Researcher: Which surface of the target, a YezG family immunity protein from Gimesia, does this nanobody cover?

Target: MIEGIEQFYQEVADSIQDAIPEEWVTARMEGVFYRDSILYLGEYTRKADGVARSFTTNEQGRSAFKGIRELFGNAEQSLWGRAIFELNAEGKFDMKLDYDDCDEDGYAIYDEERESKEIEERHRRLTR

Starting nanobody: EVQLVESGGGLVQAGGSLRLSCVASGIDISYHNMAWYRQPPGNERDWVATIFGRWINYADSVKGRFTVSRDNAKNTLYLQMNSLEPEDTATYYCWDGHLDIWGQGTLVTVSS

Predicted complex (target, then binder):
Amino acid sequence: MIEGIEQFYQEVADSIQDAIPEEWVTARMEGVFYRDSILYLGEYTRKADGVARSFTTNEQGRSAFKGIRELFGNAEQSLWGRAIFELNAEGKFDMKLDYDDCDEDGYAIYDEERESKEIEERHRRLTR
Amino acid sequence: EVQLVESGGGLVQAGGSLRLSCVASGIDISYHNMAWYRQPPGNERDWVATIFGRWINYADSVKGRFTVSRDNAKNTLYLQMNSLEPEDTATYYCWDGHLDIWGQGTLVTVSS
């Protein structure tokens, strides 16, 4: 277990709760670490009808998410360029790490086909 | 050895109150997501309440009647149960969501 990671998990979860303006069933926060920028994406499912919505990530959540990746680097673990923190209303969470399409320093490599597909799928979820 | 030990269960009449405790040993639960679940006789284990940092959430069936809290100095999770109903009869379990471990449970019986 990486020392200090539990506090960052708590901070990400707190940030998601703070950022979502209504009751929800599931939530996720994705981070994509490019060499020159970081993309953060928030989504949740509404409790009332199960419809997917986006939320704007806040600074606490972004800082904690970045802190998690820094802990992996400091612990000489393989670095991932993409990850998704998933959380449900019962407090169960998981962090899914994605090492694919990353350079040797762990930064996500832009792949137009992959990125276009992921953008389209997200758009489809959110416009339903 | 990591353990979660529940206590405080018993027999109580409807309308009464009980306070359950869950003492953790072998781990520091200060930053963990902690929850109470319950298993009514002959049924599946149901979620009751969660505390995770500043986040506190309750199942609809217990909102307004139950309060989850913790005392990090004592490494202990609590469930204050008020206005108990016969439907609250169950074995109550403490859960640590970081380690995915459970206590042994404490039985609560609410008589009408």

Modeller: It covers a helix near the N-terminus, from Glu6 to Asp18, and two strands joined by a turn, from Phe85 to Phe93. Numbering runs sequentially along each chain, without an antibody scheme. All structures and binding effects here are computed, not measured.

Researcher: What does F52W do in CDR2?

Modeller: The binder's Phe52 rests against target Gln10, Ala13, Leu87 and Phe93. The substitution is predicted to boost binding greatly, and this mutant becomes the working design. Trp52 keeps those partners and adds Tyr9, so the larger ring may better fill the space between helix and strands. Binder His98 also trades target Phe93 for Met1 and Tyr9.

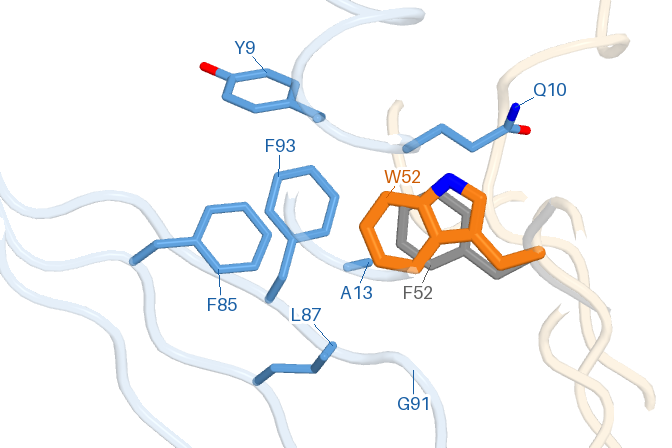
F52W, with the old side chain gray, the new one orange, and target residues including Tyr9, Leu87 and Phe93 blue. Throughout, dashed lines are the polar contacts of just the one model drawn; the description keeps to bonds found in a majority of the models.

Researcher: And R54N?

Modeller: Binder Arg54 forms salt bridges with target Asp14 and Asp18, and its backbone hydrogen-bonds to Asp14. Predicted binding is about the same, so Arg54 stays. Asn54 only grazes Asp14, suggesting that the salt bridges add little, as often happens where water competes for the charges.

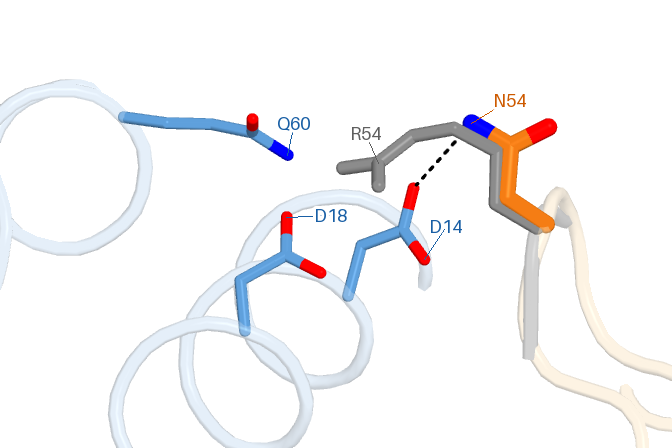
R54N beside target Asp14, Asp18 and Gln60.

Researcher: What about R54I+L99Y?

Modeller: Arg54 pairs with those aspartates, while binder Leu99 in CDR3 just brushes target Met1. This mutant comes out far behind in the prediction. It has no reliable modelled placement, so contacts cannot explain the loss, and neither substitution can be blamed alone.

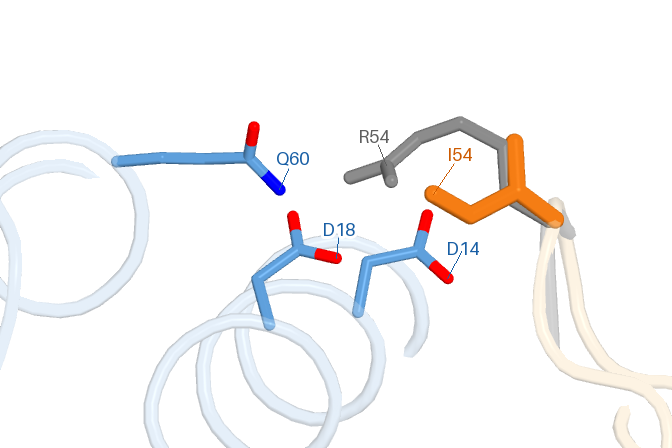
R54I laid onto the earlier design's pose, near target Asp14 and Asp18.

Researcher: How does N33S+W52F fare?

Modeller: Binder Asn33 in CDR1 hydrogen-bonds to the target's Gly91 backbone and touches Phe93, while Trp52 spans helix and strands. Predicted binding hardly changes, and the working design stands. Ser33 keeps the hydrogen bond, and Phe52 now reaches all of tryptophan's partners, including Tyr9. Phenylalanine may therefore suffice alongside serine, though serine's own effect is not isolated.

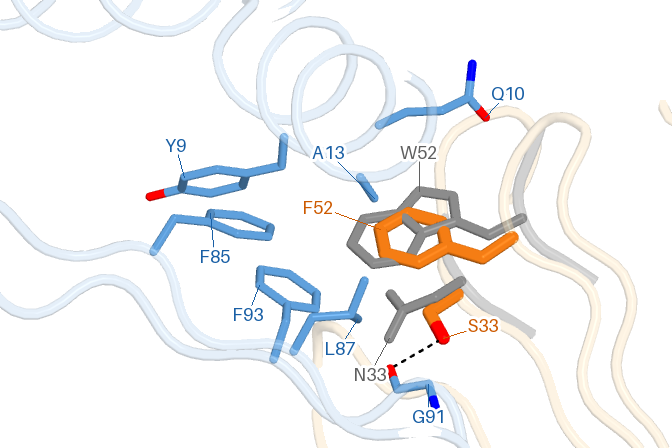
N33S+W52F among target Tyr9, Leu87, Gly91 and Phe93.

Researcher: What happens with G53H in CDR2?

Modeller: The binder's Gly53 backbone hydrogen-bonds to target Gln10. With histidine, predicted binding is much weaker. His53 touches Gln10 and hydrogen-bonds to Asp14, but binder Arg54 loses its backbone bond to Asp14. A side chain here may strain a loop shape that glycine adopts easily.

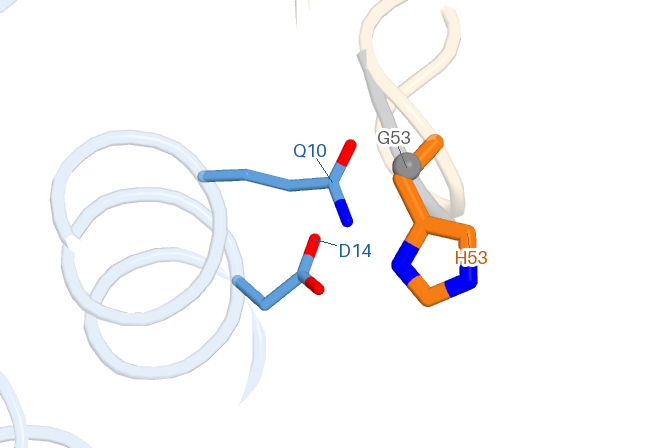
G53H next to target Gln10 and Asp14.

Researcher: And N57L+H98W?

Modeller: Binder Asn57 in CDR2 hydrogen-bonds to the target's Ala89 backbone, and His98 in CDR3 lies against target Met1, Glu6 and Tyr9. The pair is predicted to diminish binding. Leu57 touches Ala89 without the bond, while Trp98 adds target Ile5 and Phe93. The lost bond may outweigh the extra packing, but either substitution could be responsible.

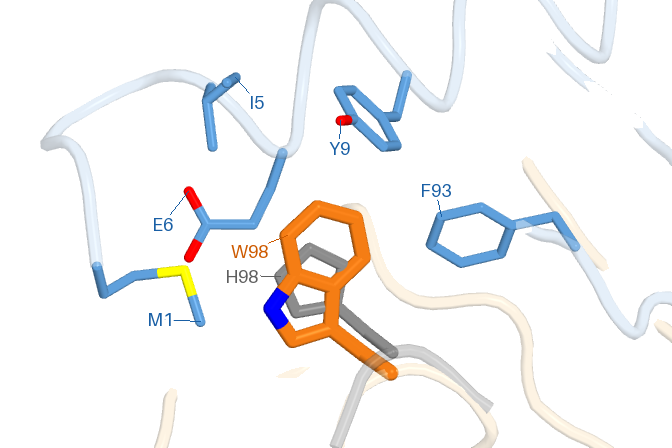
H98W with target Met1, Ile5, Glu6, Tyr9 and Phe93.

Researcher: What does W52L do?

Modeller: Binder Trp52 contacts target Tyr9, Gln10, Ala13, Leu87 and Phe93. Leucine comes out far behind in the prediction. It retains only Ala13, and binder Gly53 loses its bond to Gln10. Hydrophobicity alone seems insufficient, and reaching across this patch probably takes a broad aromatic ring.

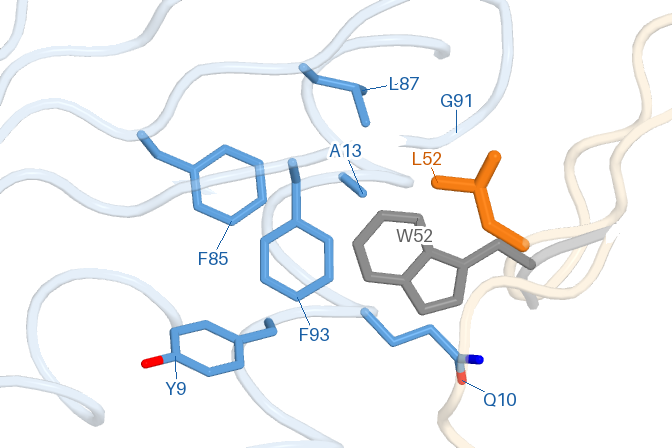
W52L amid target Tyr9, Ala13, Leu87 and Phe93.

Researcher: How about G97K in CDR3?

Modeller: Binder Gly97 scarcely reaches target Phe93. Lysine is predicted to diminish binding sharply. It lies against Phe93, but the binder's Tyr37 and Thr50 lose their hydrogen bonds to target Glu90, and Trp47 loses contact there too. Despite new contacts in CDR2, making room for lysine appears to shift the binder unfavorably at the turn.

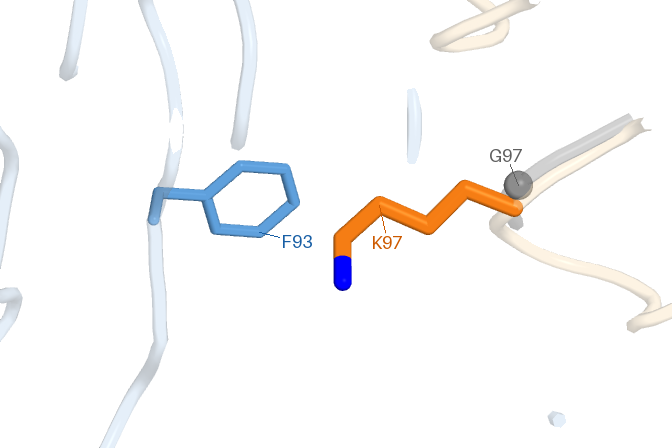
G97K by target Phe93, with the old binder laid onto the new pose.

Researcher: And A35Y in CDR1?

Modeller: Binder Ala35 makes only glancing contact with target Glu90. Predicted binding is far weaker for this mutant. Tyr35 hydrogen-bonds to the target backbone at Gly91 and Lys92, yet binder Tyr37 loses its bond to Glu90, Trp52 leaves Leu87, and Arg54 loses its backbone bond to Asp14. The bulky ring probably gains its contacts by displacing better ones.

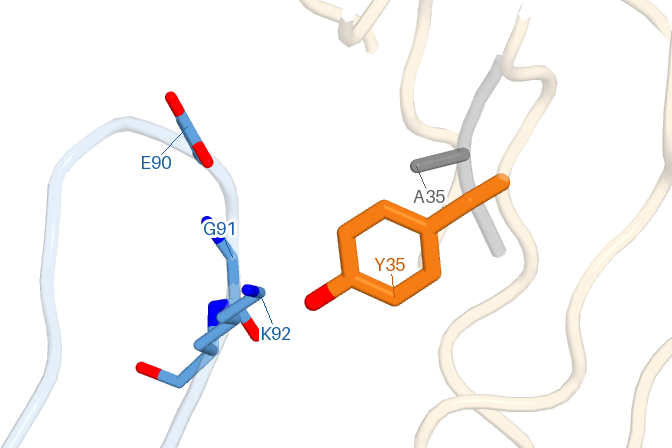
A35Y against target Glu90, Gly91 and Lys92.

Researcher: What comes of N33D?

Modeller: Binder Asn33 bonds to the target's Gly91 backbone and leans on Phe93. The mutant falls far behind in the prediction. Asp33 still touches Phe93 but loses the bond. Asparagine and serine can both donate a hydrogen bond to a backbone carbonyl, whereas charged aspartate cannot, which likely explains the difference.

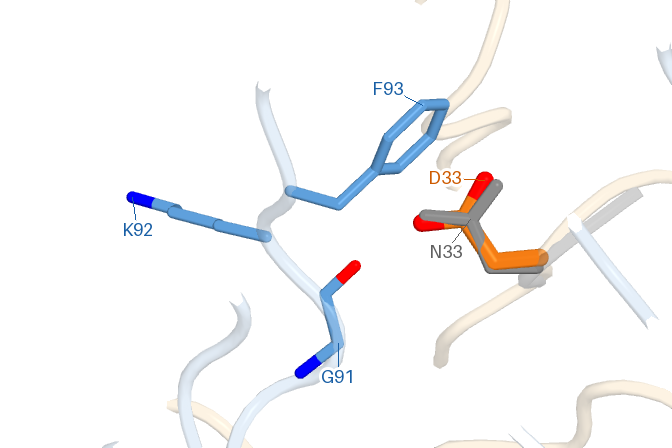
N33D near target Gly91, Lys92 and Phe93.

Researcher: What about W55L in CDR2?

Modeller: Binder Trp55 covers target Gln17, Trp24, Leu87, Ala89 and Gly91. Predicted binding is stronger, so W55L joins the working design. Leu55 keeps Gln17, Trp24 and Leu87. Binder Gly53 loses its bond to target Gln10, but Tyr31 now reaches Gln10, Trp52 reaches Phe85, and Arg54 bonds to Gln60. The smaller side chain may let its neighbors settle closer.

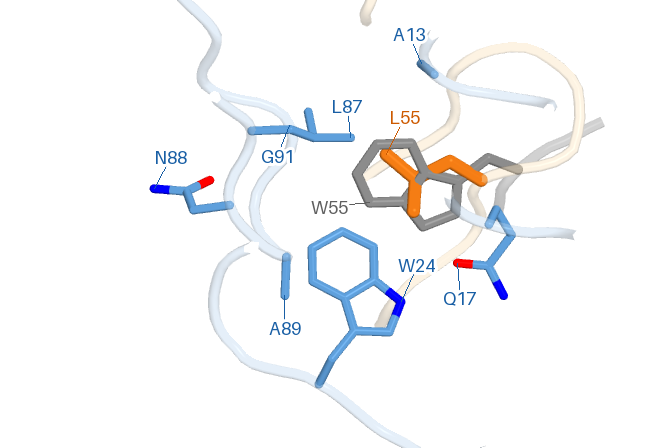
W55L with target Gln17, Trp24, Leu87 and Ala89.

Researcher: And W52Q?

Modeller: Binder Trp52 now touches target Tyr9, Gln10, Ala13, Phe85, Leu87 and Phe93. Glutamine is predicted to diminish binding greatly. No dependable pose emerges to show its contacts, though a flexible polar amide plausibly suits this mostly nonpolar patch poorly.

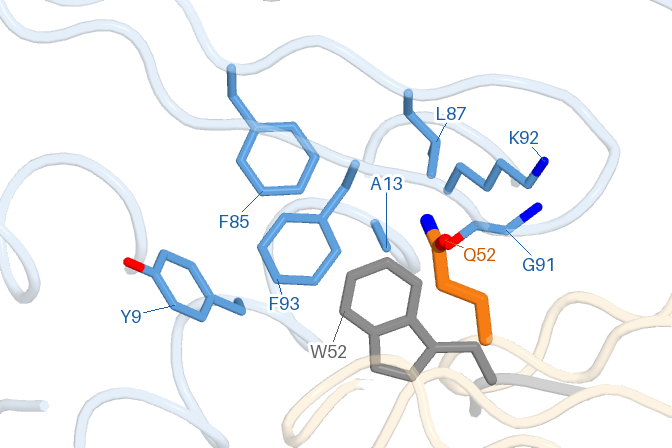
W52Q laid onto the earlier design's pose, among target Tyr9, Phe85, Leu87 and Phe93.

Researcher: How does Y31F in CDR1 fare?

Modeller: Binder Tyr31 lies along target Glu6, Gln7 and Gln10. The mutant comes out about level in the prediction, and Tyr31 stays. Phe31 keeps Glu6 and Gln7, so the hydroxyl and the Gln10 contact seem dispensable.

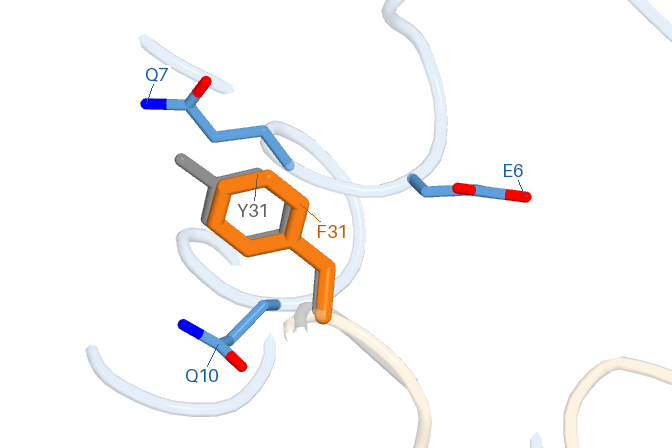
Y31F alongside target Glu6, Gln7 and Gln10.

Researcher: What does T50P do in CDR2?

Modeller: Binder Thr50 sits against target Glu90 and hydrogen-bonds to its backbone. Predicted binding becomes much weaker. The pose is too uncertain to interpret, but proline lacks the hydroxyl and could also distort the binder's strand.

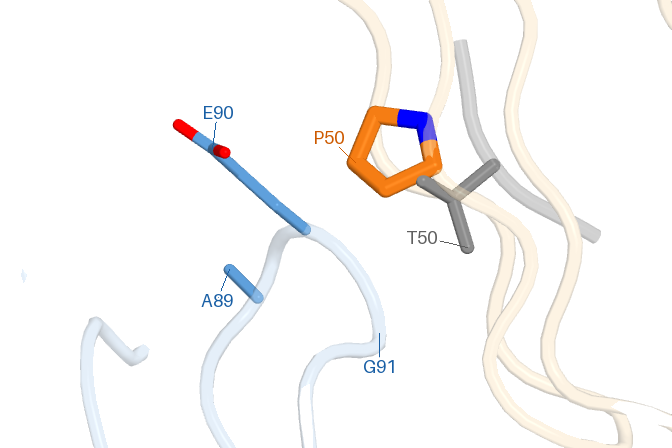
T50P laid onto the earlier design's pose, by target Ala89, Glu90 and Gly91.

Researcher: And R54K+H98L?

Modeller: Binder Arg54 engages target Asp14, Asp18 and Gln60, while His98 touches target Glu6 and Tyr9. The pair comes out ahead in the prediction, and both enter the working design. Lys54 keeps the Asp18 salt bridge and the backbone bond to Asp14. Leu98 meets target Met1, Tyr9 and Phe93, a plausible nonpolar match, though this mutant alone cannot assign the credit.

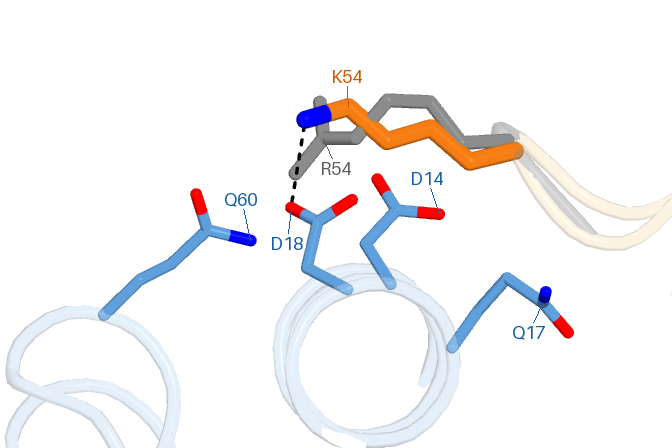
R54K near target Asp14, Gln17, Asp18 and Gln60.

Researcher: What happens with L55Y?

Modeller: Binder Leu55 nestles against target Trp24 and Leu87. Tyrosine is predicted to diminish binding by a wide margin. It loses both, instead touching target Gln17 and bonding to the Ala89 backbone. Tryptophan and leucine each reach that nonpolar pair, so losing it is a likelier cause than size alone.

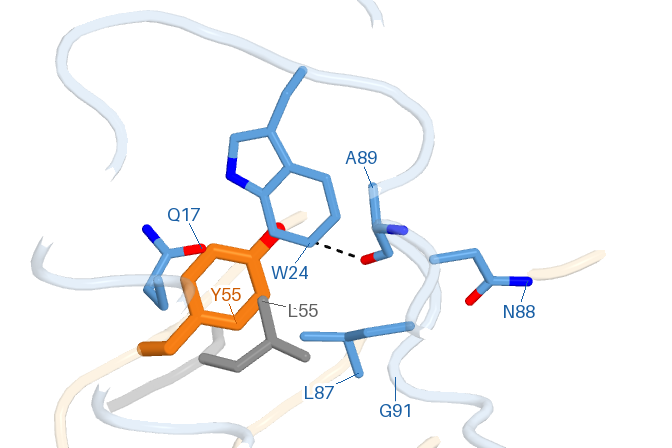
L55Y among target Gln17, Trp24, Leu87 and Ala89.

Researcher: What about K54R?

Modeller: Binder Lys54 touches target Asp14 and forms a salt bridge with Asp18. Predicted binding is essentially unchanged, so lysine stays. Arginine restores the Asp14 salt bridge and the Gln60 bond without evident benefit. Since either residue serves beside Leu98, the earlier paired gain probably comes from H98L.

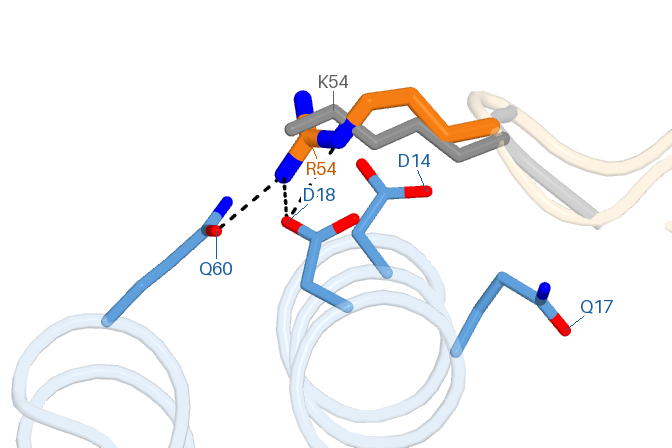
K54R beside target Asp14, Asp18 and Gln60.

Researcher: And T50N+N57W?

Modeller: Binder Thr50 and Asn57 hydrogen-bond to the target backbone at Glu90 and Ala89, respectively. This mutant lands far behind in the prediction. Asn50 only skims the turn, while Trp57 spreads over target Trp24, Ala89, Glu90 and Gly91. Both bonds disappear, as does the salt bridge from binder Asp60 to target Lys47. Added packing apparently cannot replace them, although the two substitutions' effects are not separable.

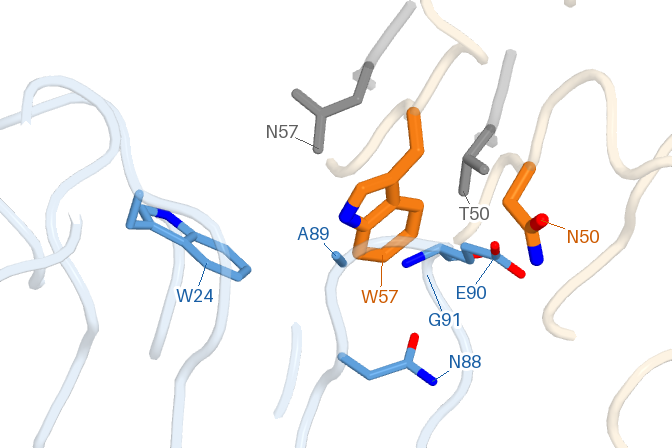
T50N+N57W with target Trp24, Ala89, Glu90 and Gly91.

Researcher: Which design is best overall?

Modeller: The one carrying F52W+R54K+W55L+H98L. Its predicted binding is far stronger than the starting nanobody's, and its interface is modelled with confidence.

Final nanobody: EVQLVESGGGLVQAGGSLRLSCVASGIDISYHNMAWYRQPPGNERDWVATIWGKLINYADSVKGRFTVSRDNAKNTLYLQMNSLEPEDTATYYCWDGLLDIWGQGTLVTVSS

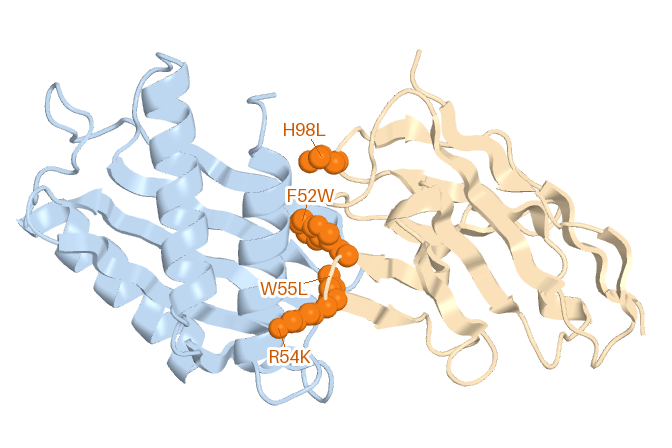
The final complex, with the target pale blue, the binder pale orange, and side chains that differ from the start as orange spheres.

Researcher: What does this target want from a binder?

Modeller: The predictions favor a nonpolar core. That means a broad aromatic at binder position 52, tryptophan when Asn33 is present, between the target's helix and strands. Leucine suits position 55, against target Trp24 and Leu87, and probably position 98, against Met1, Tyr9 and Phe93.

Around that core, they favor small hydrogen-bond donors at binder positions 33, 50 and 57, facing the target backbone from Ala89 to Gly91, though the evidence for 57 comes only from paired substitutions. The edges are more tolerant: position 54 accepts arginine, lysine or asparagine, and position 31 tyrosine or phenylalanine.

They disfavor bulky replacements for binder Ala35, Gly53 and Gly97, aspartate at 33, proline at 50, tyrosine at 55, and loss of the ring at 52. New contacts seem a poor trade when they cost the core packing or the hydrogen bonds to the backbone of the target's turn.